# An antibody Fv against a DUF1330 protein, mutation by mutation

Our starting design was an antibody Fv that sat across a largely helical patch of its target, a DUF1330 domain-containing protein from Burkholderiaceae.

Here is the target: MSAYVVAEVEVKDRAAYESYLPIAAEALKIYGGKFIARGGVAEALEGEPAKPRVVIIEFASAEQARRWHSSPEYAPGLKMRQAAADARLLLVDGL

And here is the starting design: VH: QVQLVESGGGVVQPGGSLRLSCAASGFTFSDYSMHWVRQVPGKGLEWVAIIGKYGNAGYYADSVQGRFTISRDNSKKTLFLRMNSLRAEDTAVYYCAKDGSGGIGLDYWGQGTLVTVSS VL: DIQMTQSPSTLSASVGDRVTITCRASQGIDLFLAWYQQKPGKAPKLLIYKISSLQSGVPSRFSGSGSGTEFTLTITSLQPEDFATYYCQQSLDDYTFGQGTKVEIK

Modelled complex:
Amino acid sequence: MSAYVVAEVEVKDRAAYESYLPIAAEALKIYGGKFIARGGVAEALEGEPAKPRVVIIEFASAEQARRWHSSPEYAPGLKMRQAAADARLLLVDGL
Amino acid sequence: QVQLVESGGGVVQPGGSLRLSCAASGFTFSDYSMHWVRQVPGKGLEWVAIIGKYGNAGYYADSVQGRFTISRDNSKKTLFLRMNSLRAEDTAVYYCAKDGSGGIGLDYWGQGTLVTVSS
Amino acid sequence: DIQMTQSPSTLSASVGDRVTITCRASQGIDLFLAWYQQKPGKAPKLLIYKISSLQSGVPSRFSGSGSGTEFTLTITSLQPEDFATYYCQQSLDDYTFGQGTKVEIK
């Protein structure tokens, strides 16, 4: 069963955020994460707008998504992102 | 004086198996992710696989997923590629490459080892 | 998957020429673009990473530029040792190479 990480990000420090991106991208790839949406236009059809940057990542399972998020490969990136941006990450089960 | 030396290439029949090794020196091997990249003689480069610096997980090109396994032994500074269910289209020179980390790309490469899959 | 398309496939030039090679991604790849040089019988060498940063030891006649989906490698004064095949590579969602551009002596 696929699972999805939905991230809403407001970048506060652009240079720091850009330094984070390579670390995040490598960790995602080695844990099998695939971008299916990445920072494109996110239009609110109803309700309050999301944060400016919306990212959706597909994993083979929720367990694999948790492995990525808690991985030692991602850990330095997690700290960098939290310092550079305000974000909300949701893990959503697929069908 | 980063050095990467591949070995284990040779001739194998379709459906066969082969294990490639890459001996690394001149850098702290356990600090870097490692790659395999292949090239059919006279053709372009094709990325094959990456393994993270801890050896916990790897990621593969679709063309080899399920047949190839990338692994590493950090104490011996050695990268491996186990190739099963080999096909004629797997015939190529296989390069070991170091990830430069932080978005630097593949900054050091070995000389390559030739794998030929033929009946 | 992100596809990388190089143009031209082959380029004939003389020593001293200004040479440009283009690489197009099927979607935006941020800064995840590198260029490699490969001579016959040899492993590739990294030239440029993050679009425009020169790898240590690469001559300043090499430069990279671009953004979004379109990227360019430029050699401002071609030297005899620059006759080689050049590859771009994206590293955003996997590690796809372009098909290569062979630079030949005219």

I'll mark binder residues HC or LC, for heavy or light chain, numbered sequentially along each; unmarked residues are the target's. The heavy chain covered Glu26, Ile30 and Tyr31 and reached the loop at Pro72 and Glu73. The light chain lay against Leu21, Pro22 and Ala25, and against the strand residues Phe35 and Arg38. Both chains touched Lys29.

Every effect came from comparing predicted interfaces, so structures and outcomes alike were computed, not measured. Each variant was judged against the best design so far, the parent sequence.

## HC A57I

We begin in CDR-H2, where HC Ala57, nestled against target Ile30 and Tyr31, became isoleucine. So, this variant versus the parent sequence: it was predicted to bind more weakly. No reliable pose emerged, so I can only suggest that the branched side chain needed more room than it had.

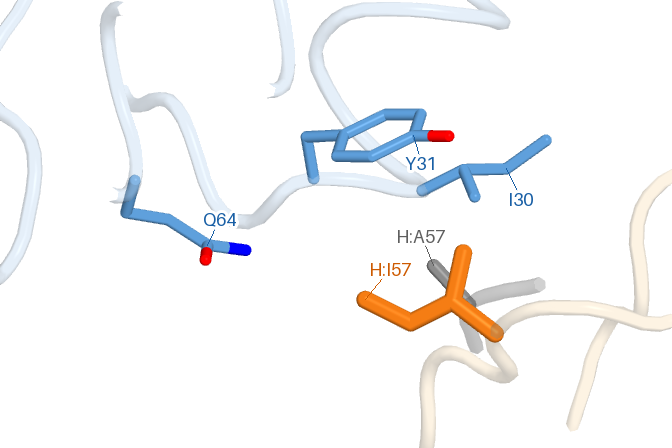
HC A57I, with the old side chain gray, the new one orange, and target Ile30, Tyr31 and Gln64 blue. The close-ups each come from a single predicted structure, whose polar contacts are dashed; the text follows the consensus of the predictions, so the two can differ.

## LC L92S

In CDR-L3, LC Leu92 rested on target Phe35 and Arg38, and was changed to serine. The computed verdict: strongly detrimental. This complex could not be placed with confidence either. Presumably a small polar group could not replace leucine's hydrophobic cover over the strand residues.

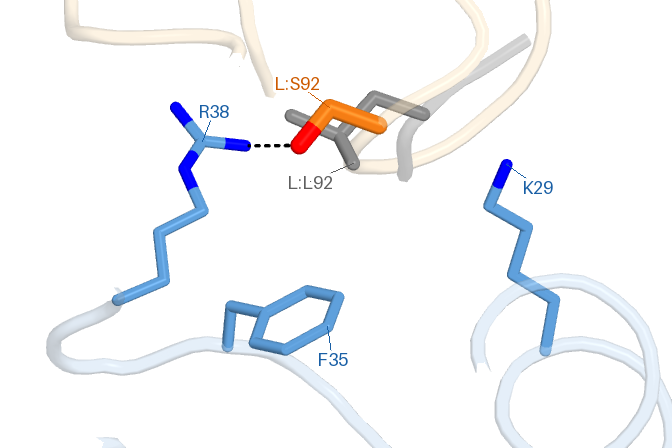
LC L92S beside target Lys29, Phe35 and Arg38.

## HC Y54H, HC N56G and LC D93Q

Next came three mutations together. HC Tyr54 lay on target Pro72 and Glu73, HC Asn56 skimmed the same region, and LC Asp93 grazed Lys29. Substituting histidine, glycine and glutamine, respectively, reduced predicted affinity.

LC Gln93 reached Lys34 and Phe35, hydrogen-bonding to the latter's backbone. But HC His54 hardly met the loop, HC Gly56 made no lasting contact, and some heavy-chain packing on Ile30 and Tyr31 disappeared. Those losses may have outweighed the gain, though no single mutation can be blamed.

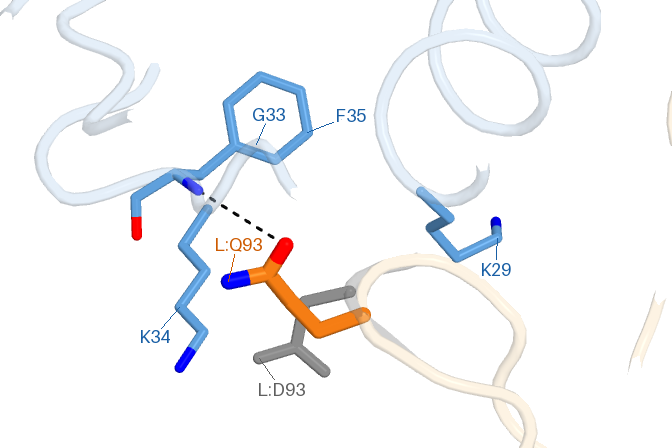
LC D93Q with target Lys29, Gly33, Lys34 and Phe35.

## HC G102P, LC F32Y and LC D94Y

Here proline replaced HC Gly102, which brushed target Pro22. Tyrosines replaced LC Phe32, seated on Leu21, Pro22 and Ala25, and LC Asp94, at the edge of Lys29. Against the parent sequence, modelled binding was far weaker.

There was no trustworthy pose to inspect. Proline might have distorted CDR-H3, or either tyrosine might have fitted badly; this variant could not separate the possibilities.

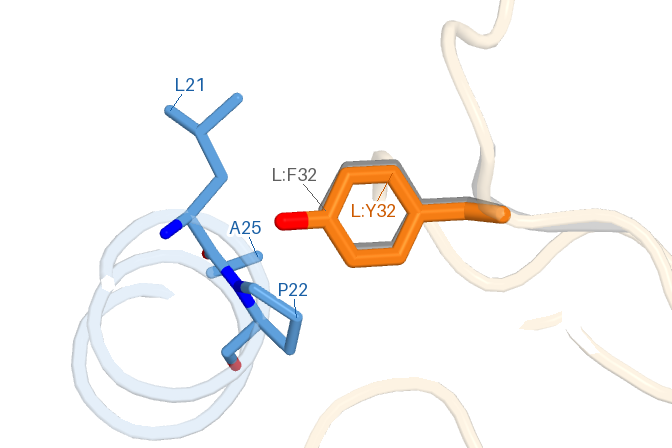
LC F32Y, laid onto the earlier design's pose, with target Leu21, Pro22 and Ala25.

## LC L31F

In CDR-L1, LC Leu31 only just reached target Glu18 and Pro22, and it became phenylalanine. The prediction's verdict: highly beneficial.

The ring settled against Glu18, Leu21 and Pro22, and LC Asp30 gained packing on Arg38. Broader cover of the helix apparently outweighed two losses, the HC Ile50 contact with Ile30 and the LC Gly28 backbone hydrogen bond to Arg38. This variant replaced the starting design as the parent sequence.

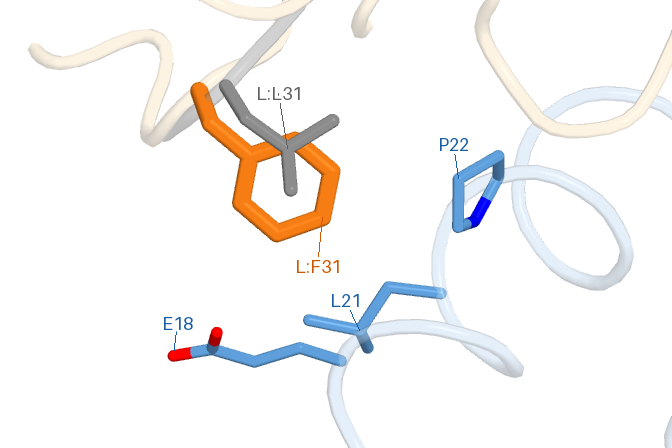
LC L31F with target Glu18, Leu21 and Pro22.

## LC S91G

LC Ser91, in CDR-L3, hydrogen-bonded to target Lys29 through its backbone. Substituting glycine reduced predicted affinity.

That bond survived, and LC Tyr95 even added one to Lys29, but the backbone bond from LC Leu92 to the same lysine was lost. Glycine's flexibility may have loosened the loop, so a side chain can matter even where the backbone makes the contact.

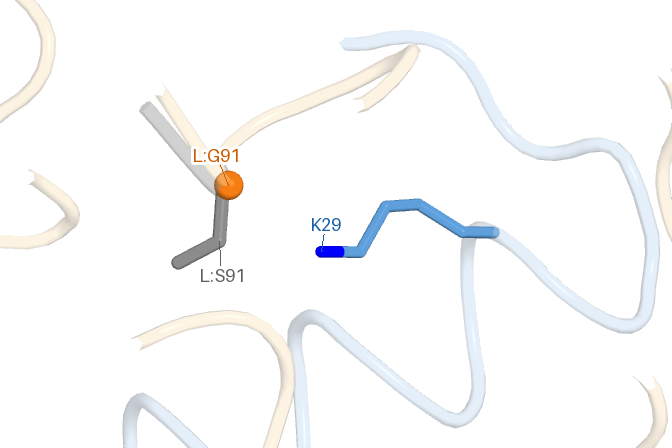
LC S91G next to target Lys29.

## HC Y54P, HC G58S and LC F31L

Now HC Tyr54, on target Pro72 and Glu73, became proline; HC Gly58, grazing Ile30, became serine; and LC Phe31, on Glu18, Leu21 and Pro22, reverted to leucine. So, this variant versus its parent: much weaker predicted binding.

LC Leu31 held only Glu18, HC Pro54 held only Pro72, and HC Ser58 stayed marginal. Light-chain packing on Phe35 and Arg38 also thinned. Given the earlier LC L31F result, removing that ring probably contributed, though the other mutations may have too.

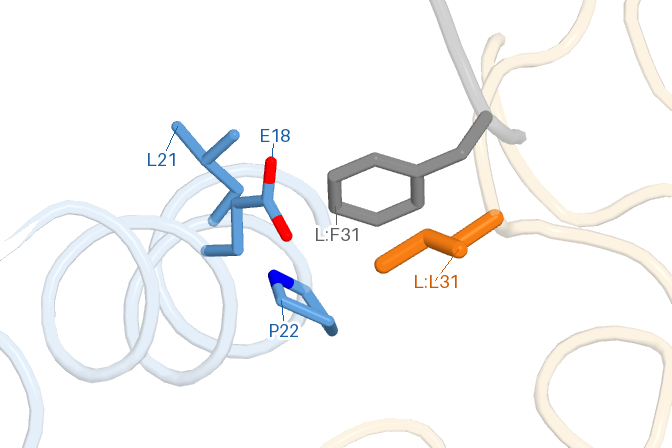
LC F31L with target Glu18, Leu21 and Pro22.

## HC G102S

In CDR-H3, HC Gly102, lightly touching target Pro22, became serine. The computed verdict: inconsequential. Serine made the same faint contact, apparently adding little. LC Asp30 stopped packing on Arg38 without evident cost, and the parent sequence stood.

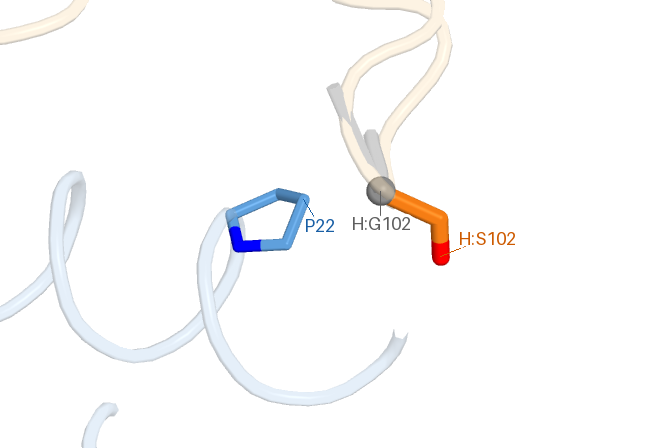
HC G102S near target Pro22.

## HC G58S

HC Gly58 sat in CDR-H2 at the fringe of target Ile30. On its own, the serine substitution was about neutral for predicted affinity. Serine remained peripheral, which probably explains the tolerance. HC Ile50 regained Ile30 while LC Asp30 lost its packing on Arg38, and the mutation was not kept.

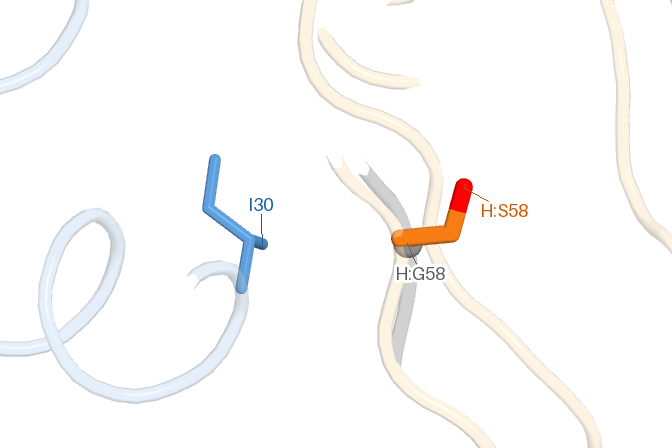
HC G58S near target Ile30.

## HC S33N, HC G102D and LC Y95F

HC Ser33 hydrogen-bonded to target Glu26, HC Gly102 brushed Pro22, and LC Tyr95 leaned on Lys29. They became asparagine, aspartate and phenylalanine. Compared with the parent sequence, the variant was expected to bind far more weakly.

HC Asn33 and LC Phe95 preserved those contacts, while HC Asp102 skimmed Pro22 and Ile23. Among other shifts, LC Phe31 lost Glu18 and LC Leu92 lost its bond to Lys29, although new hydrogen bonds formed elsewhere. The contacts did not readily explain so large a drop; added negative charge near an acidic helix was one possibility.

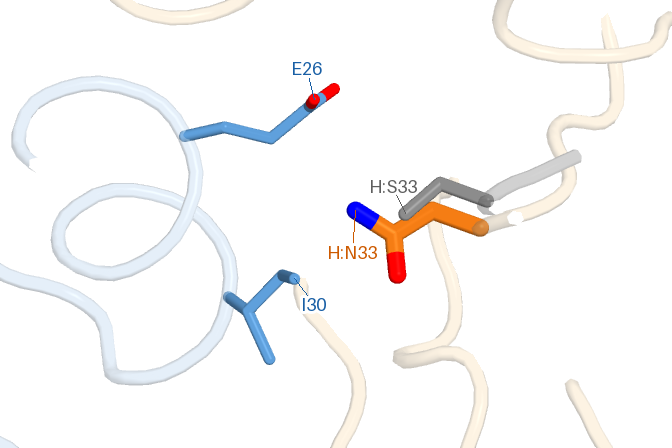
HC S33N with target Glu26 and Ile30.

## HC G102S, HC I104L and LC D94P

Serine again replaced HC Gly102 beside target Pro22. This time HC Ile104, with no consistent contact, also became leucine, and LC Asp94, grazing Lys29, became proline. The modelled verdict: beneficial, and all three entered the parent sequence.

HC Ser102 now pressed on Pro22 and Ile23, HC Leu104 reached Pro22, and the HC Gly103 backbone hydrogen-bonded to Glu26. CDR-H2 gained packing on Ile30 and Gly32. LC Pro94 remained peripheral but may have stiffened its loop. Since HC G102S alone had been neutral, the gain seemingly required at least one of its companions.

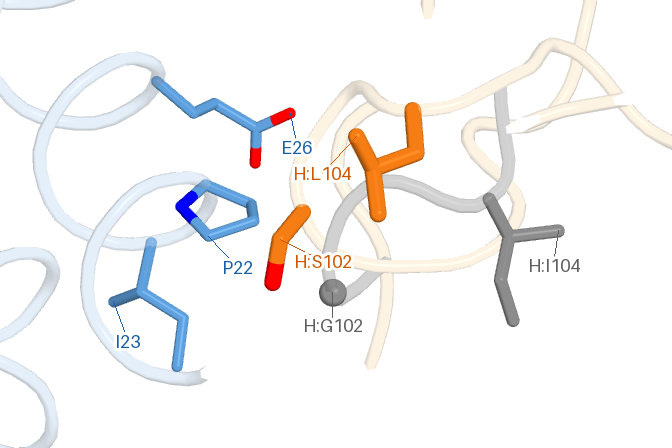
HC G102S and HC I104L with target Pro22, Ile23 and Glu26.

## HC I50F

HC Ile50, tucked against target Glu26 and Ile30, became phenylalanine. This substitution sharply reduced predicted affinity.

The ring kept both contacts and added Lys29. But consider its neighbours: HC Ala57 lost Ile30 and Tyr31, and HC Tyr59 lost Gly32. The extra bulk probably pushed that stretch of CDR-H2 off the target.

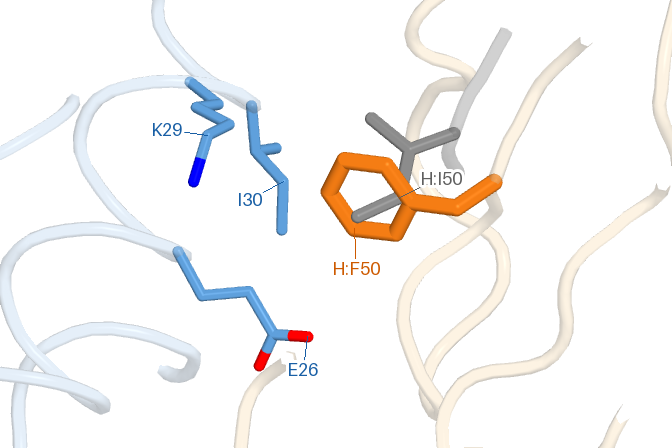
HC I50F with target Glu26, Lys29 and Ile30.

## HC Y54S

HC Tyr54, still lying across target Pro72 and Glu73, now became serine. So, this variant versus the parent sequence: it was predicted to bind more tightly, and it became the new parent.

Serine kept Pro72 and hydrogen-bonded to Glu73 through both its backbone and its side chain. HC Lys53 also gained packing and a backbone bond there, although HC Ser102 let go of Pro22. A small hydroxyl side chain plausibly let the two loops pair closely. Histidine and proline, tried only in combinations, had not themselves formed these bonds.

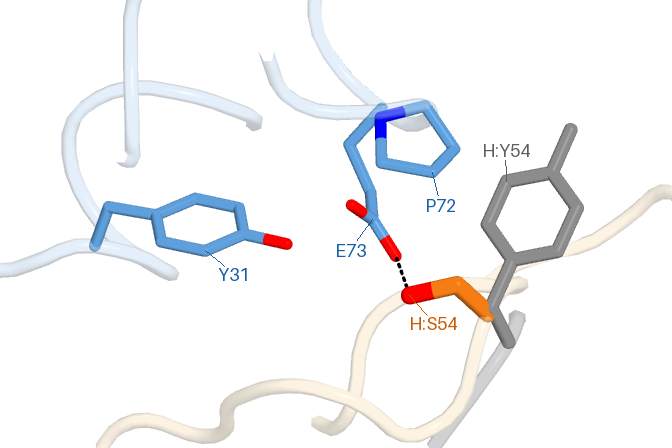
HC Y54S with target Tyr31, Pro72 and Glu73.

## HC N56F

Nearby, HC Asn56 made glancing contact with target Tyr31 and Pro72, and became phenylalanine. The computed verdict: no real difference, so it was not carried forward. The ring lay on Pro72, but a salt bridge between LC Asp93 and Lys34 disappeared, and the two effects may have cancelled.

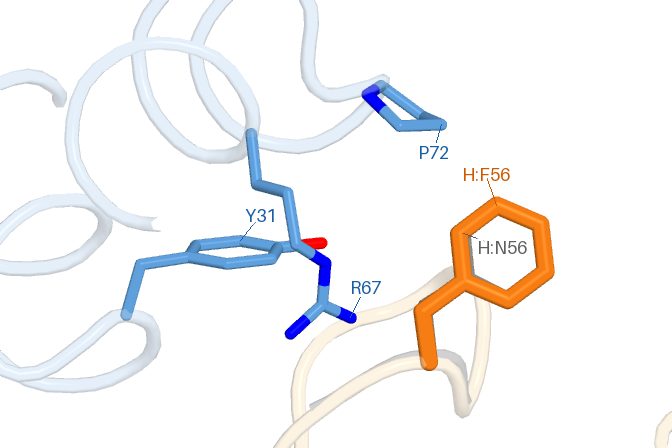
HC N56F with target Tyr31, Arg67 and Pro72.

## LC F32L

In CDR-L1, LC Phe32 spanned target Leu21, Pro22 and Ala25. Substituting leucine greatly reduced predicted affinity. Leucine reached only Pro22, suggesting that hydrophobicity alone was not enough and that this patch needed the ring's breadth.

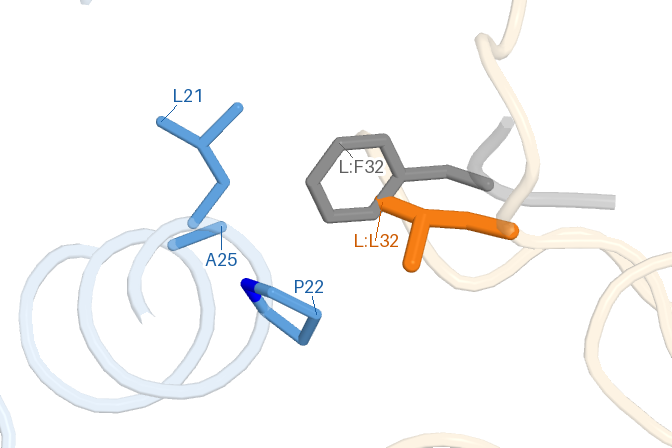
LC F32L with target Leu21, Pro22 and Ala25.

## The resulting design and what the target wanted

The best design carried HC Y54S, HC G102S, HC I104L, LC L31F and LC D94P, and was predicted to bind far better than the start.

Here is its sequence: VH: QVQLVESGGGVVQPGGSLRLSCAASGFTFSDYSMHWVRQVPGKGLEWVAIIGKSGNAGYYADSVQGRFTISRDNSKKTLFLRMNSLRAEDTAVYYCAKDGSSGLGLDYWGQGTLVTVSS VL: DIQMTQSPSTLSASVGDRVTITCRASQGIDFFLAWYQQKPGKAPKLLIYKISSLQSGVPSRFSGSGSGTEFTLTITSLQPEDFATYYCQQSLDPYTFGQGTKVEIK

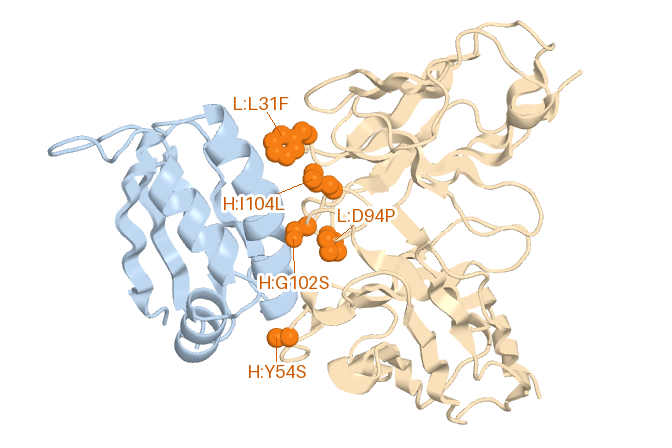
The whole final complex, with the target pale blue, the binder pale orange, and side chains that differ from the start as orange spheres.

So what did the predictions favor? Most clearly, they favored phenylalanines at LC 31 and LC 32, covering the helix around Leu21 and Pro22; leucine fell far short at either. They also favored hydrophobic LC Leu92 against Arg38, and serine over glycine at LC 91, where the backbone held Lys29. Salt bridges from LC Asp30 to Arg38 and LC Asp93 to Lys34 were present but never tested alone.

On the heavy chain, they favored a small hydrogen-bonding serine at HC 54 facing Glu73, and HC Ser102 and HC Leu104 against the helix, as a package with LC Pro94. They disfavored enlarging HC Ile50 or HC Ala57, which already fitted against Ile30. In these models, added bulk paid off where the helix was loosely covered, and was best avoided where the fit was already snug.